# Exploring a nanobody interface with an Xre family protein

The target is an Xre family helix-turn-helix domain protein.

Target sequence: MPVKREWLKNLRMEKGYSHQEIADKLNIARTTWIGYENGYRTPRGKTAIRIANLLDFPVELFFYTDVRDSQIKRDVL

Starting nanobody, numbered sequentially along its chain: QVQLVESGGGLVQAGGSLRLSCTASGRTSSLKSMAWFRQAPGKERDRVSAITLSPGITWYHDSVKGRFTISRDNAKNTVYLQMNSLKPEDTAVYYCAASRNYFPSGGDNSAYWGQGTQVTVSS

Predicted structure:
């Protein structure tokens, strides 16, 4: 099951973009962007790099995080 | 319920080096990333560098690339920032952040913050 990319949502909000605004800057559909944030879509290499440069993060986060994240999210607290 | 303790700040001449340390304690098993931020007087707090705790993906702000290196020791719950070729513009309070997300941000409600350590670079 895909895990939401809360880190991506936080970075978008840090820059002050709505879903529509960031989709417009990337020339993609708003629903495609929402899919990136919700973990149902992963951008292709060129688009991933454009997002990473726009939001100032390492592009590798798209590709190396999901399997361990589901186990780590079950905090004992 | 995570505490962060920074160390290693100080006064150094331009061109010099410092090494910052940040140790996390408490309920650290949920942490996924750590970062260094800095804030100079009258400026907003900016992210300097970040690292995922597994597998160790790093990020650097352009102003520090090639001069600063972030690293981690997961057994000690500690991250380091090696700062070389320091410039007066690097003068700031440096804050450690830790997050349950893969990349710490200033508005991240799941982030923990240290008290900060002063770095002063004289010309």
């Amino acid at each position: 099951m895909p895990v939401k990319r809360e880190w991506l949502k936080n970075l978008r909000m840090e820059k002050g973009y709505s879903h529509q605004e960031i989709a417009d800057k990337l020339n993609i559909a708003r629903t495609t962007w929402i899919g990136y944030e919700n973990g149902y879509r992963t951008p292709r290499g060129k688009t991933a790099i454009r997002i990473a440069n726009l939001l100032d993060f390492p592009v590798e986060l798209f590709f190396y995080t999901d399997v361990r994240d589901s186990q780590i999210k079950r905090d004992v607290l | 319920q995570v505490q962060l303790v920074e160390s290693g700040g100080g006064l150094v001449q331009a061109g010099g080096s410092l090494r910052l340390s940040c140790t996390a304690s408490g309920r650290t098993s949920s942490l996924k990333s750590m970062a260094w931020f800095r804030q100079a007087p009258g400026k907003e707090r900016d992210r300097v560098s970040a690292i995922t705790l597994s597998p160790g993906i790093t990020w650097y702000h352009d102003s520090v690339k090639g001069r600063f290196t972030i690293s981690r020791d997961n057994a000690k719950n500690t991250v380091y920032l090696q700062m070389n070729s320091l410039k007066p513009e690097d003068t700031a309070v440096y804050y450690c952040a830790a997050s349950r997300n893969y990349f710490p941000s200033g508005g991240d409600n799941s982030a923990y913050w240290g008290q900060g350590t002063q770095v002063t670079v004289s010309s």

All structures and binding effects described here come from computer prediction, and none is measured in a laboratory.

## Step 1: R27L+N101R

What happens with R27L in the binder's CDR1 and N101R in its CDR3? The predicted loss is large, so the starting design remains the incumbent. Binder R27 has no steady target contact, while N101 rests against target W7. The variant cannot be placed reliably on the target. A long, charged arginine may fit badly beside W7, but neither replacement is tested alone.

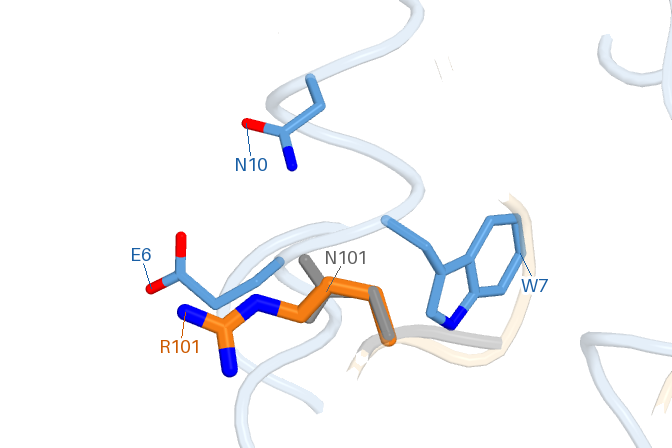
N101R is overlaid on the earlier pose near target E6, W7 and N10, with the old side chain gray, the new one orange and target residues blue. Throughout, dashed lines are the polar contacts of just the one model drawn; the text goes by what most predictions agree on, which may be fewer bonds.

## Step 2: G106F

How does the binder respond to G106F in CDR3? It is a better predicted binder and becomes the incumbent. Glycine and phenylalanine both make a backbone hydrogen bond to target E14, and binder K32 loses its salt bridge to target D69. These contacts do not explain the gain, though replacing flexible glycine may steady the loop.

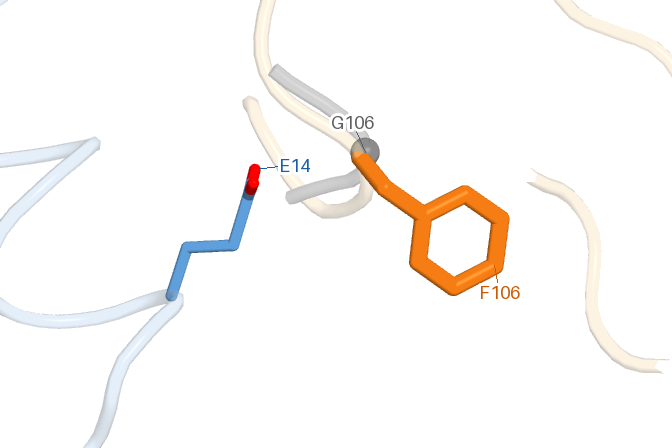
G106F is shown beside target E14.

## Step 3: F103D+F106L

What comes of F103D+F106L, both in CDR3? The variant is far inferior by the score and is discarded. In the incumbent, F103 nestles among target L11, F57, P58 and L61, and the F106 backbone bonds to target E14. Afterward, no dependable binding arrangement emerges. Putting charged aspartate in a hydrophobic patch is the likely problem, although F106L may contribute.

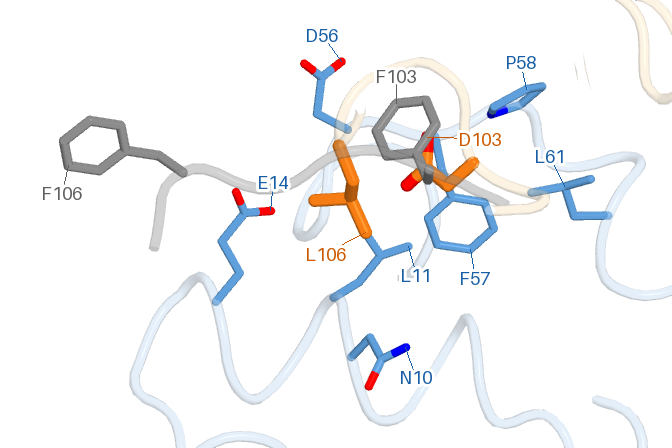
F103D+F106L appears with target N10, L11, E14, D56, F57, P58 and L61.

## Step 4: F106Y

What does adding a hydroxyl through F106Y do? The prediction is essentially unchanged, and the incumbent keeps F106. Tyrosine retains the backbone bond to target E14 and also leans against that residue as the binder shifts, with no evident benefit.

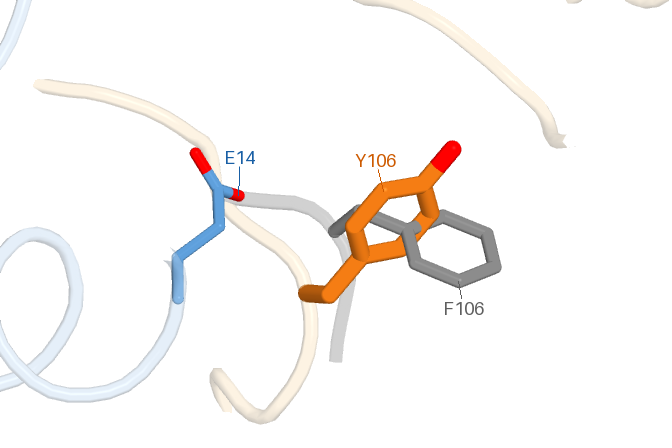
F106Y is drawn next to target E14.

## Step 5: S54I+Y102L

How do S54I in CDR2 and Y102L in CDR3 fare together? They give a predicted gain and are carried forward. Binder S54 has no steady contact at this stage, whereas I54 makes a backbone hydrogen bond to target Y64 and lies against R68. Binder Y102 touches target W7 and T65, while L102 meets W7, L61 and Y64.

The binder also shifts, its K32 gaining a salt bridge to target D66 and its I57 leaving target Y64. Leucine may fit the nonpolar surface more snugly than tyrosine, but the credit belongs to the pair.

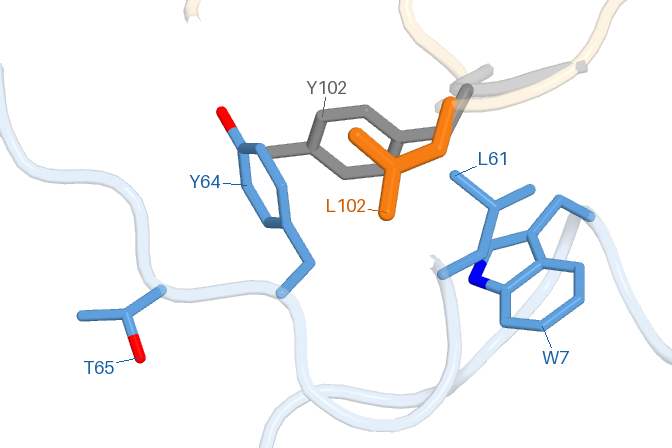
Y102L is shown among target W7, L61, Y64 and T65.

## Step 6: I57V+L102Y

What if I57V shortens a CDR2 side chain while L102Y restores the tyrosine? The predicted effect is strongly negative, and the incumbent stands. Binder position 57 keeps target P58 and E60 but trades L61 for Y64. Binder position 102 keeps target W7 and loses L61 and Y64. Both thus withdraw from L61, suggesting that covering this hydrophobic residue matters.

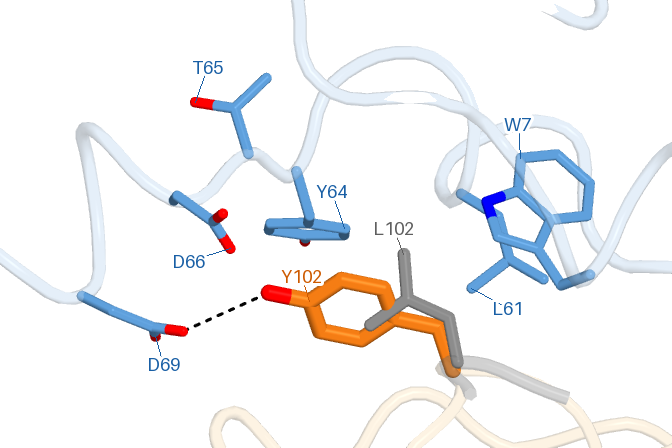
L102Y appears with target W7, L61, Y64, T65, D66 and D69.

## Step 7: W59L+F106R

Where do W59L in CDR2 and F106R in CDR3 lead? They produce a much poorer predicted binder, which is set aside. Binder W59 spans target D56, F57 and P58 and hydrogen-bonds to the D56 backbone. Leucine, smaller and lacking the ring NH, reaches only F57. Binder R106 loses the backbone bond and packing that F106 now has with target E14, and binder F103 parts from target L11 and F57. Either replacement could drive the loss.

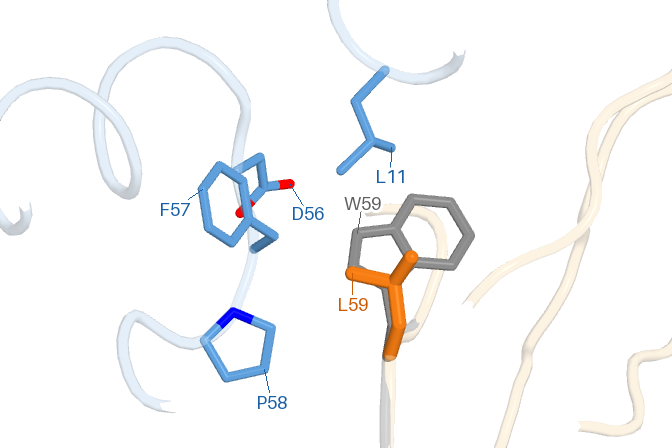
W59L is shown near target L11, D56, F57 and P58, with the old binder overlaid on the new pose.

## Step 8: G107N+D108S

What is the effect of G107N+D108S in CDR3? It is a predicted loss, so neither is kept. Both original residues merely graze target N10. Binder N107 now rests on target E14 and binder S108 hydrogen-bonds to target N10, while binder K32 adds packing with target D66 and a salt bridge to D69. These added contacts leave the loss unexplained; perhaps the loop needs glycine's flexibility here.

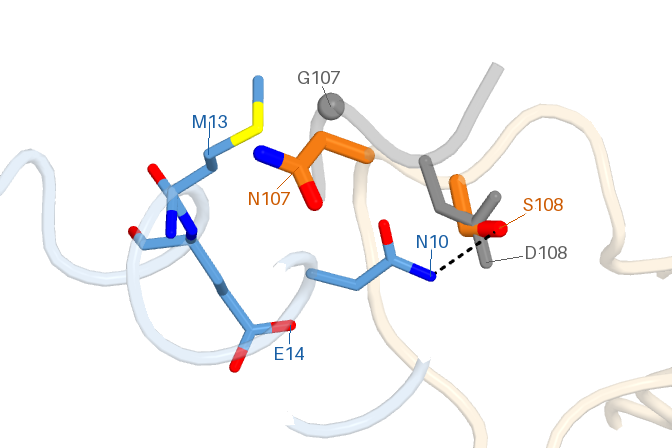
G107N+D108S is drawn with target N10, M13 and E14.

## Step 9: I57N+L102M

How does I57N+L102M compare with the incumbent? It is far inferior by the score and is dropped. Binder I57 covers target P58, E60 and L61, and binder L102 covers target W7, L61 and Y64, but the variant's placement is uncertain. Polar asparagine plausibly suits this largely nonpolar surface poorly, though methionine's share is unknown.

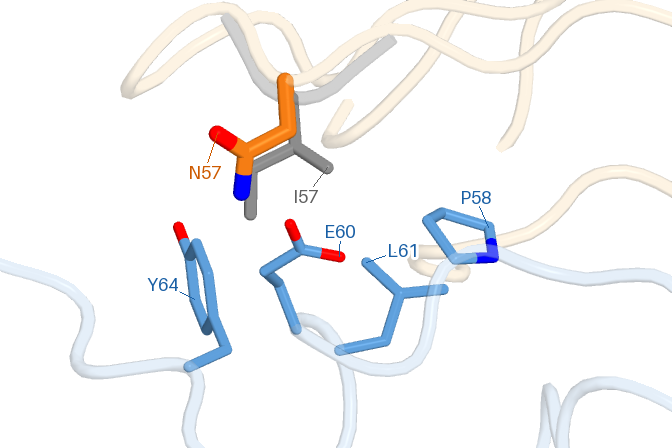
I57N is overlaid on the earlier pose beside target P58, E60, L61 and Y64.

## Step 10: K32Q+F106P

What follows from K32Q in CDR1 and F106P in CDR3? The predicted effect is positive, making this the incumbent. Binder position 32 gives up its salt bridge to target D66 and only brushes Y64. Binder P106, which has no backbone NH, loses the hydrogen bond to target E14 but still sits against it. Meanwhile, binder P55 settles onto target V67, R68 and Q71. Proline at 106 may stiffen CDR3 usefully, but the replacements' effects cannot be separated.

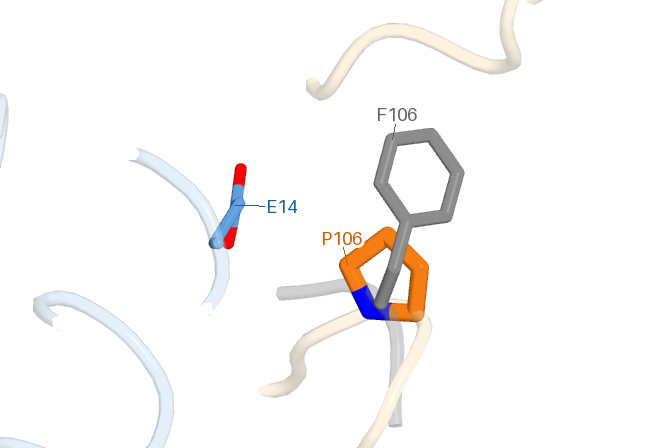
F106P is shown beside target E14.

## Step 11: P55W+D108S

What does P55W in CDR2 do alongside D108S in CDR3? The result is a poorer predicted binder, and the incumbent stays. Tryptophan keeps proline's contact with target Y64 and adds a backbone bond to it, but loses V67, R68 and Q71. Serine hydrogen-bonds to target N10, which aspartate only skims.

As the binder moves, its I54 loses the bond to target Y64 and its I57 trades target V67 for Y64. Tryptophan's bulk may be responsible, although D108S also features in the loss at step 8.

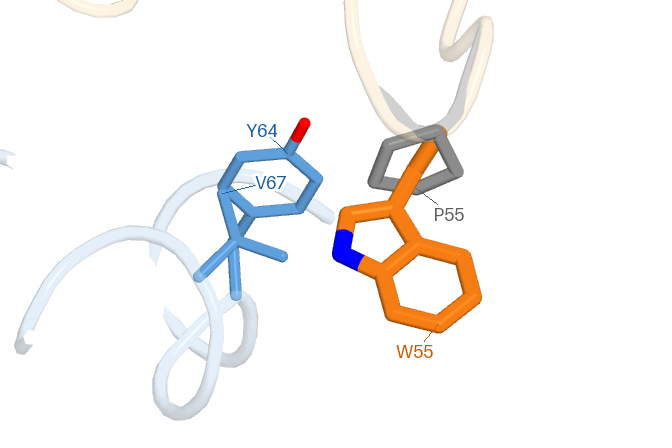
P55W appears near target Y64 and V67, with the old binder overlaid on the new pose.

## Step 12: T52S+T58S

What happens when T52S+T58S removes two methyl groups from CDR2? There is a predicted loss, so both threonines stay. Binder position 52 loses its faint contact with target L61 and Y64, while position 58 still grazes target P58. Binder P55 lifts away from target V67, R68 and Q71. Threonine's branching may support the loop's shape, but the contacts do not settle this.

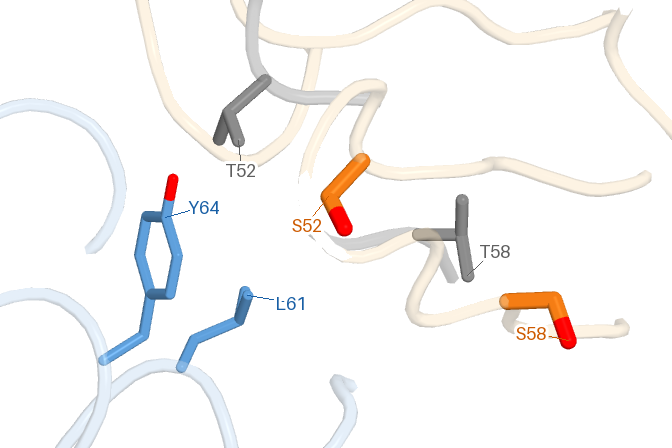
T52S+T58S is drawn with target L61 and Y64.

## Step 13: T58F

How does T58F fare by itself? It scores about level with the incumbent and is not adopted. Either side chain only skims target P58. Binder P55 again loses target V67, R68 and Q71, so losing those contacts probably does not explain step 12.

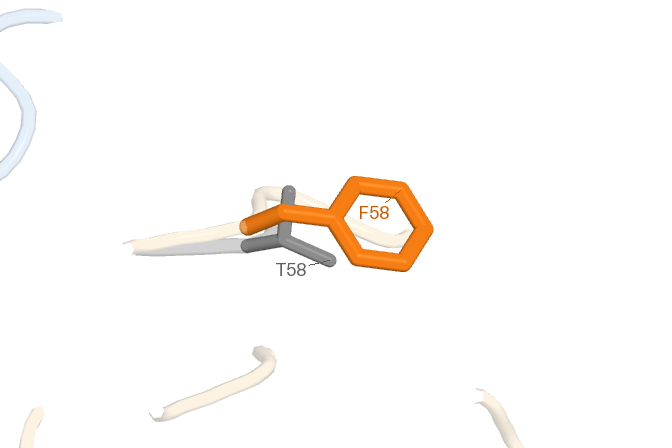
T58F is shown with no target residue close enough to draw.

## Step 14: P55G

What does exchanging rigidity for flexibility through P55G do? The predicted effect is roughly neutral, and P55 is retained. Glycine gives up proline's contacts with target Y64, V67, R68 and Q71, while binder I57 picks up target Y64. The proline's packing therefore appears dispensable.

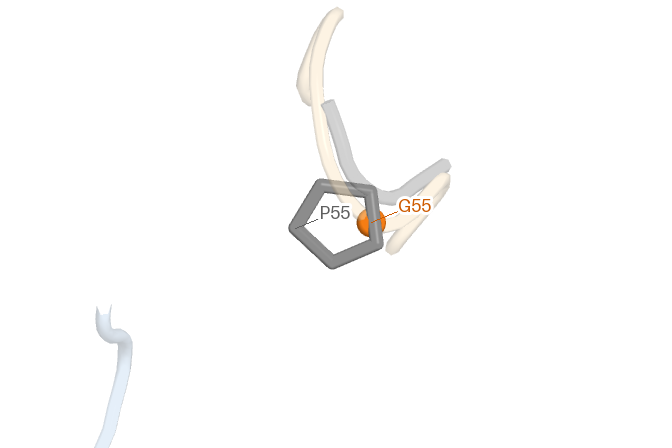
P55G is shown with the old binder overlaid on the new pose and no target residue near enough to draw.

## Step 15: Q32K+I57G

Where does Q32K+I57G leave the design? It is inferior by the score, and the incumbent holds. Unlike glutamine, which brushes target Y64, lysine forms salt bridges with target D66 and D69. Glycine, however, abandons isoleucine's contacts with target P58, E60, L61 and V67.

Binder I54 gains target R68, but binder P55 loses target V67 and Q71, and binder W59 loses its bond to target D56. The salt bridges seemingly cannot offset the missing hydrophobic side chain.

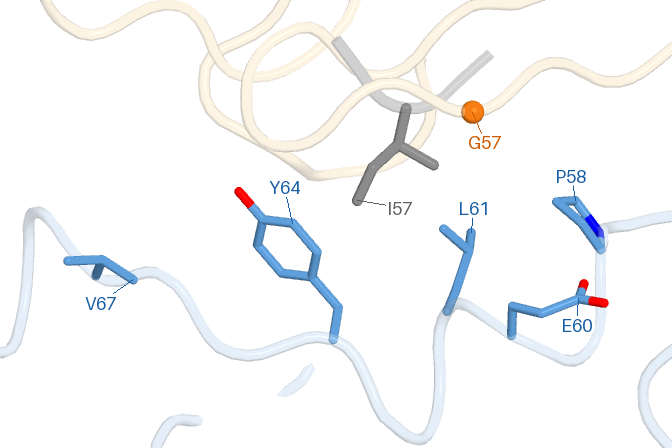
I57G appears among target P58, E60, L61, Y64 and V67.

## Step 16: S105L

What results from S105L in CDR3? The variant is a poorer predicted binder and is not kept. Serine hydrogen-bonds to target E14, whereas leucine lies against target N10 and L11, and binder P106 also loses touch with E14. The glutamate's charged group probably favors a hydroxyl partner over a hydrocarbon.

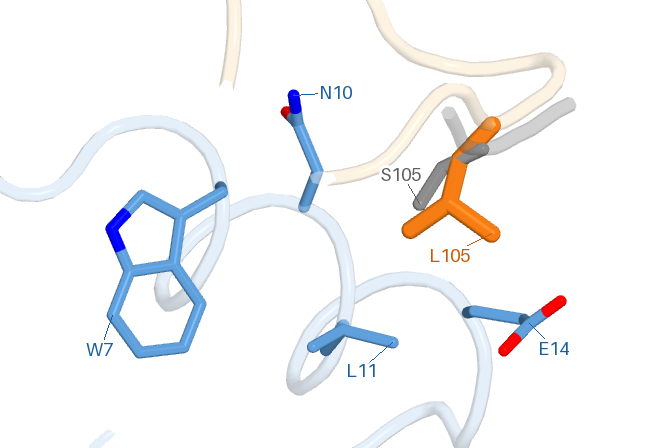
S105L is drawn with target W7, N10, L11 and E14.

## Step 17: F103Y

How does the binder take to F103Y? The predicted effect is negative, so F103 remains. Tyrosine preserves the contacts with target L11, F57, P58 and L61 and adds a hydrogen bond to the D56 backbone. Binder P55 loses target V67, R68 and Q71, a change tolerated in steps 13 and 14. Burying the hydroxyl may cost more than its bond returns.

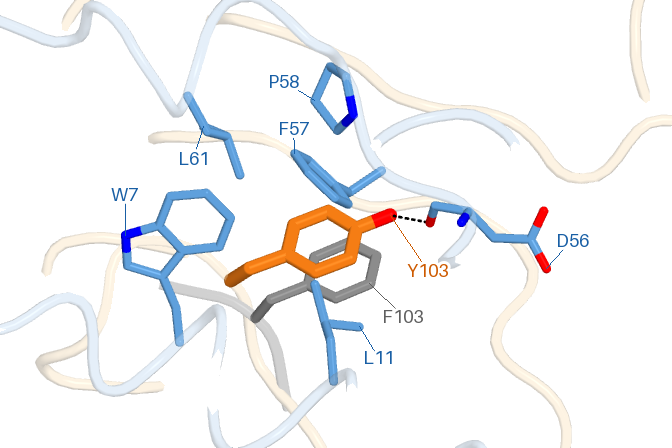
F103Y is shown among target W7, L11, D56, F57, P58 and L61.

## The final design and the target's preferences

The best design is the incumbent from step 10, carrying K32Q+S54I+Y102L+G106P relative to the start. It is a far better predicted binder than the starting nanobody, and its interface is modelled with confidence.

Final sequence: QVQLVESGGGLVQAGGSLRLSCTASGRTSSLQSMAWFRQAPGKERDRVSAITLIPGITWYHDSVKGRFTISRDNAKNTVYLQMNSLKPEDTAVYYCAASRNLFPSPGDNSAYWGQGTQVTVSS

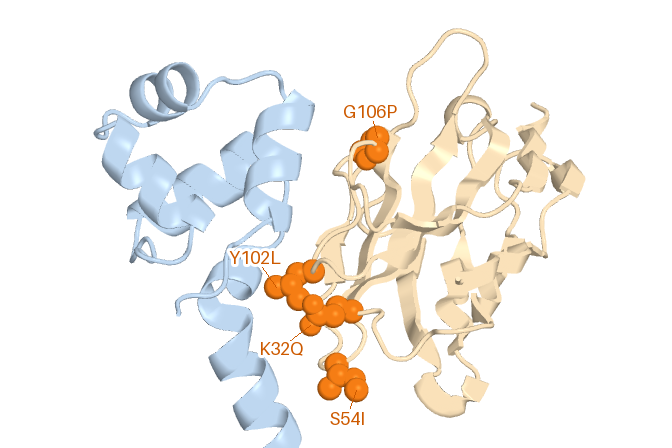
The whole final complex shows the target in pale blue and the binder in pale orange, with side chains that differ from the start as orange spheres.

The predictions favor hydrophobic coverage of target W7, L11, F57, P58, L61 and Y64. The binder supplies this through aliphatic I57 and L102 and aromatic F103 and W59, the last also bonding to the target D56 backbone. Binder I54 adds a backbone bond to target Y64. Among these positions, only 103 is tested alone, and it favors phenylalanine over tyrosine.

Around target E14, the predictions favor keeping polar partners: binder S105 provides a hydrogen bond, and the untested framework residue R47 a salt bridge. Binder position 106 does well with a residue less flexible than glycine, while positions 55 and 58 tolerate some change.

The predictions argue against making binder positions 57 or 103 polar, shrinking 57 or 59, or placing a bulky hydrophobe at 105. Extra hydrogen bonds and salt bridges do not reliably bring a predicted gain, so preserving the hydrophobic core and the partners of target E14 comes first.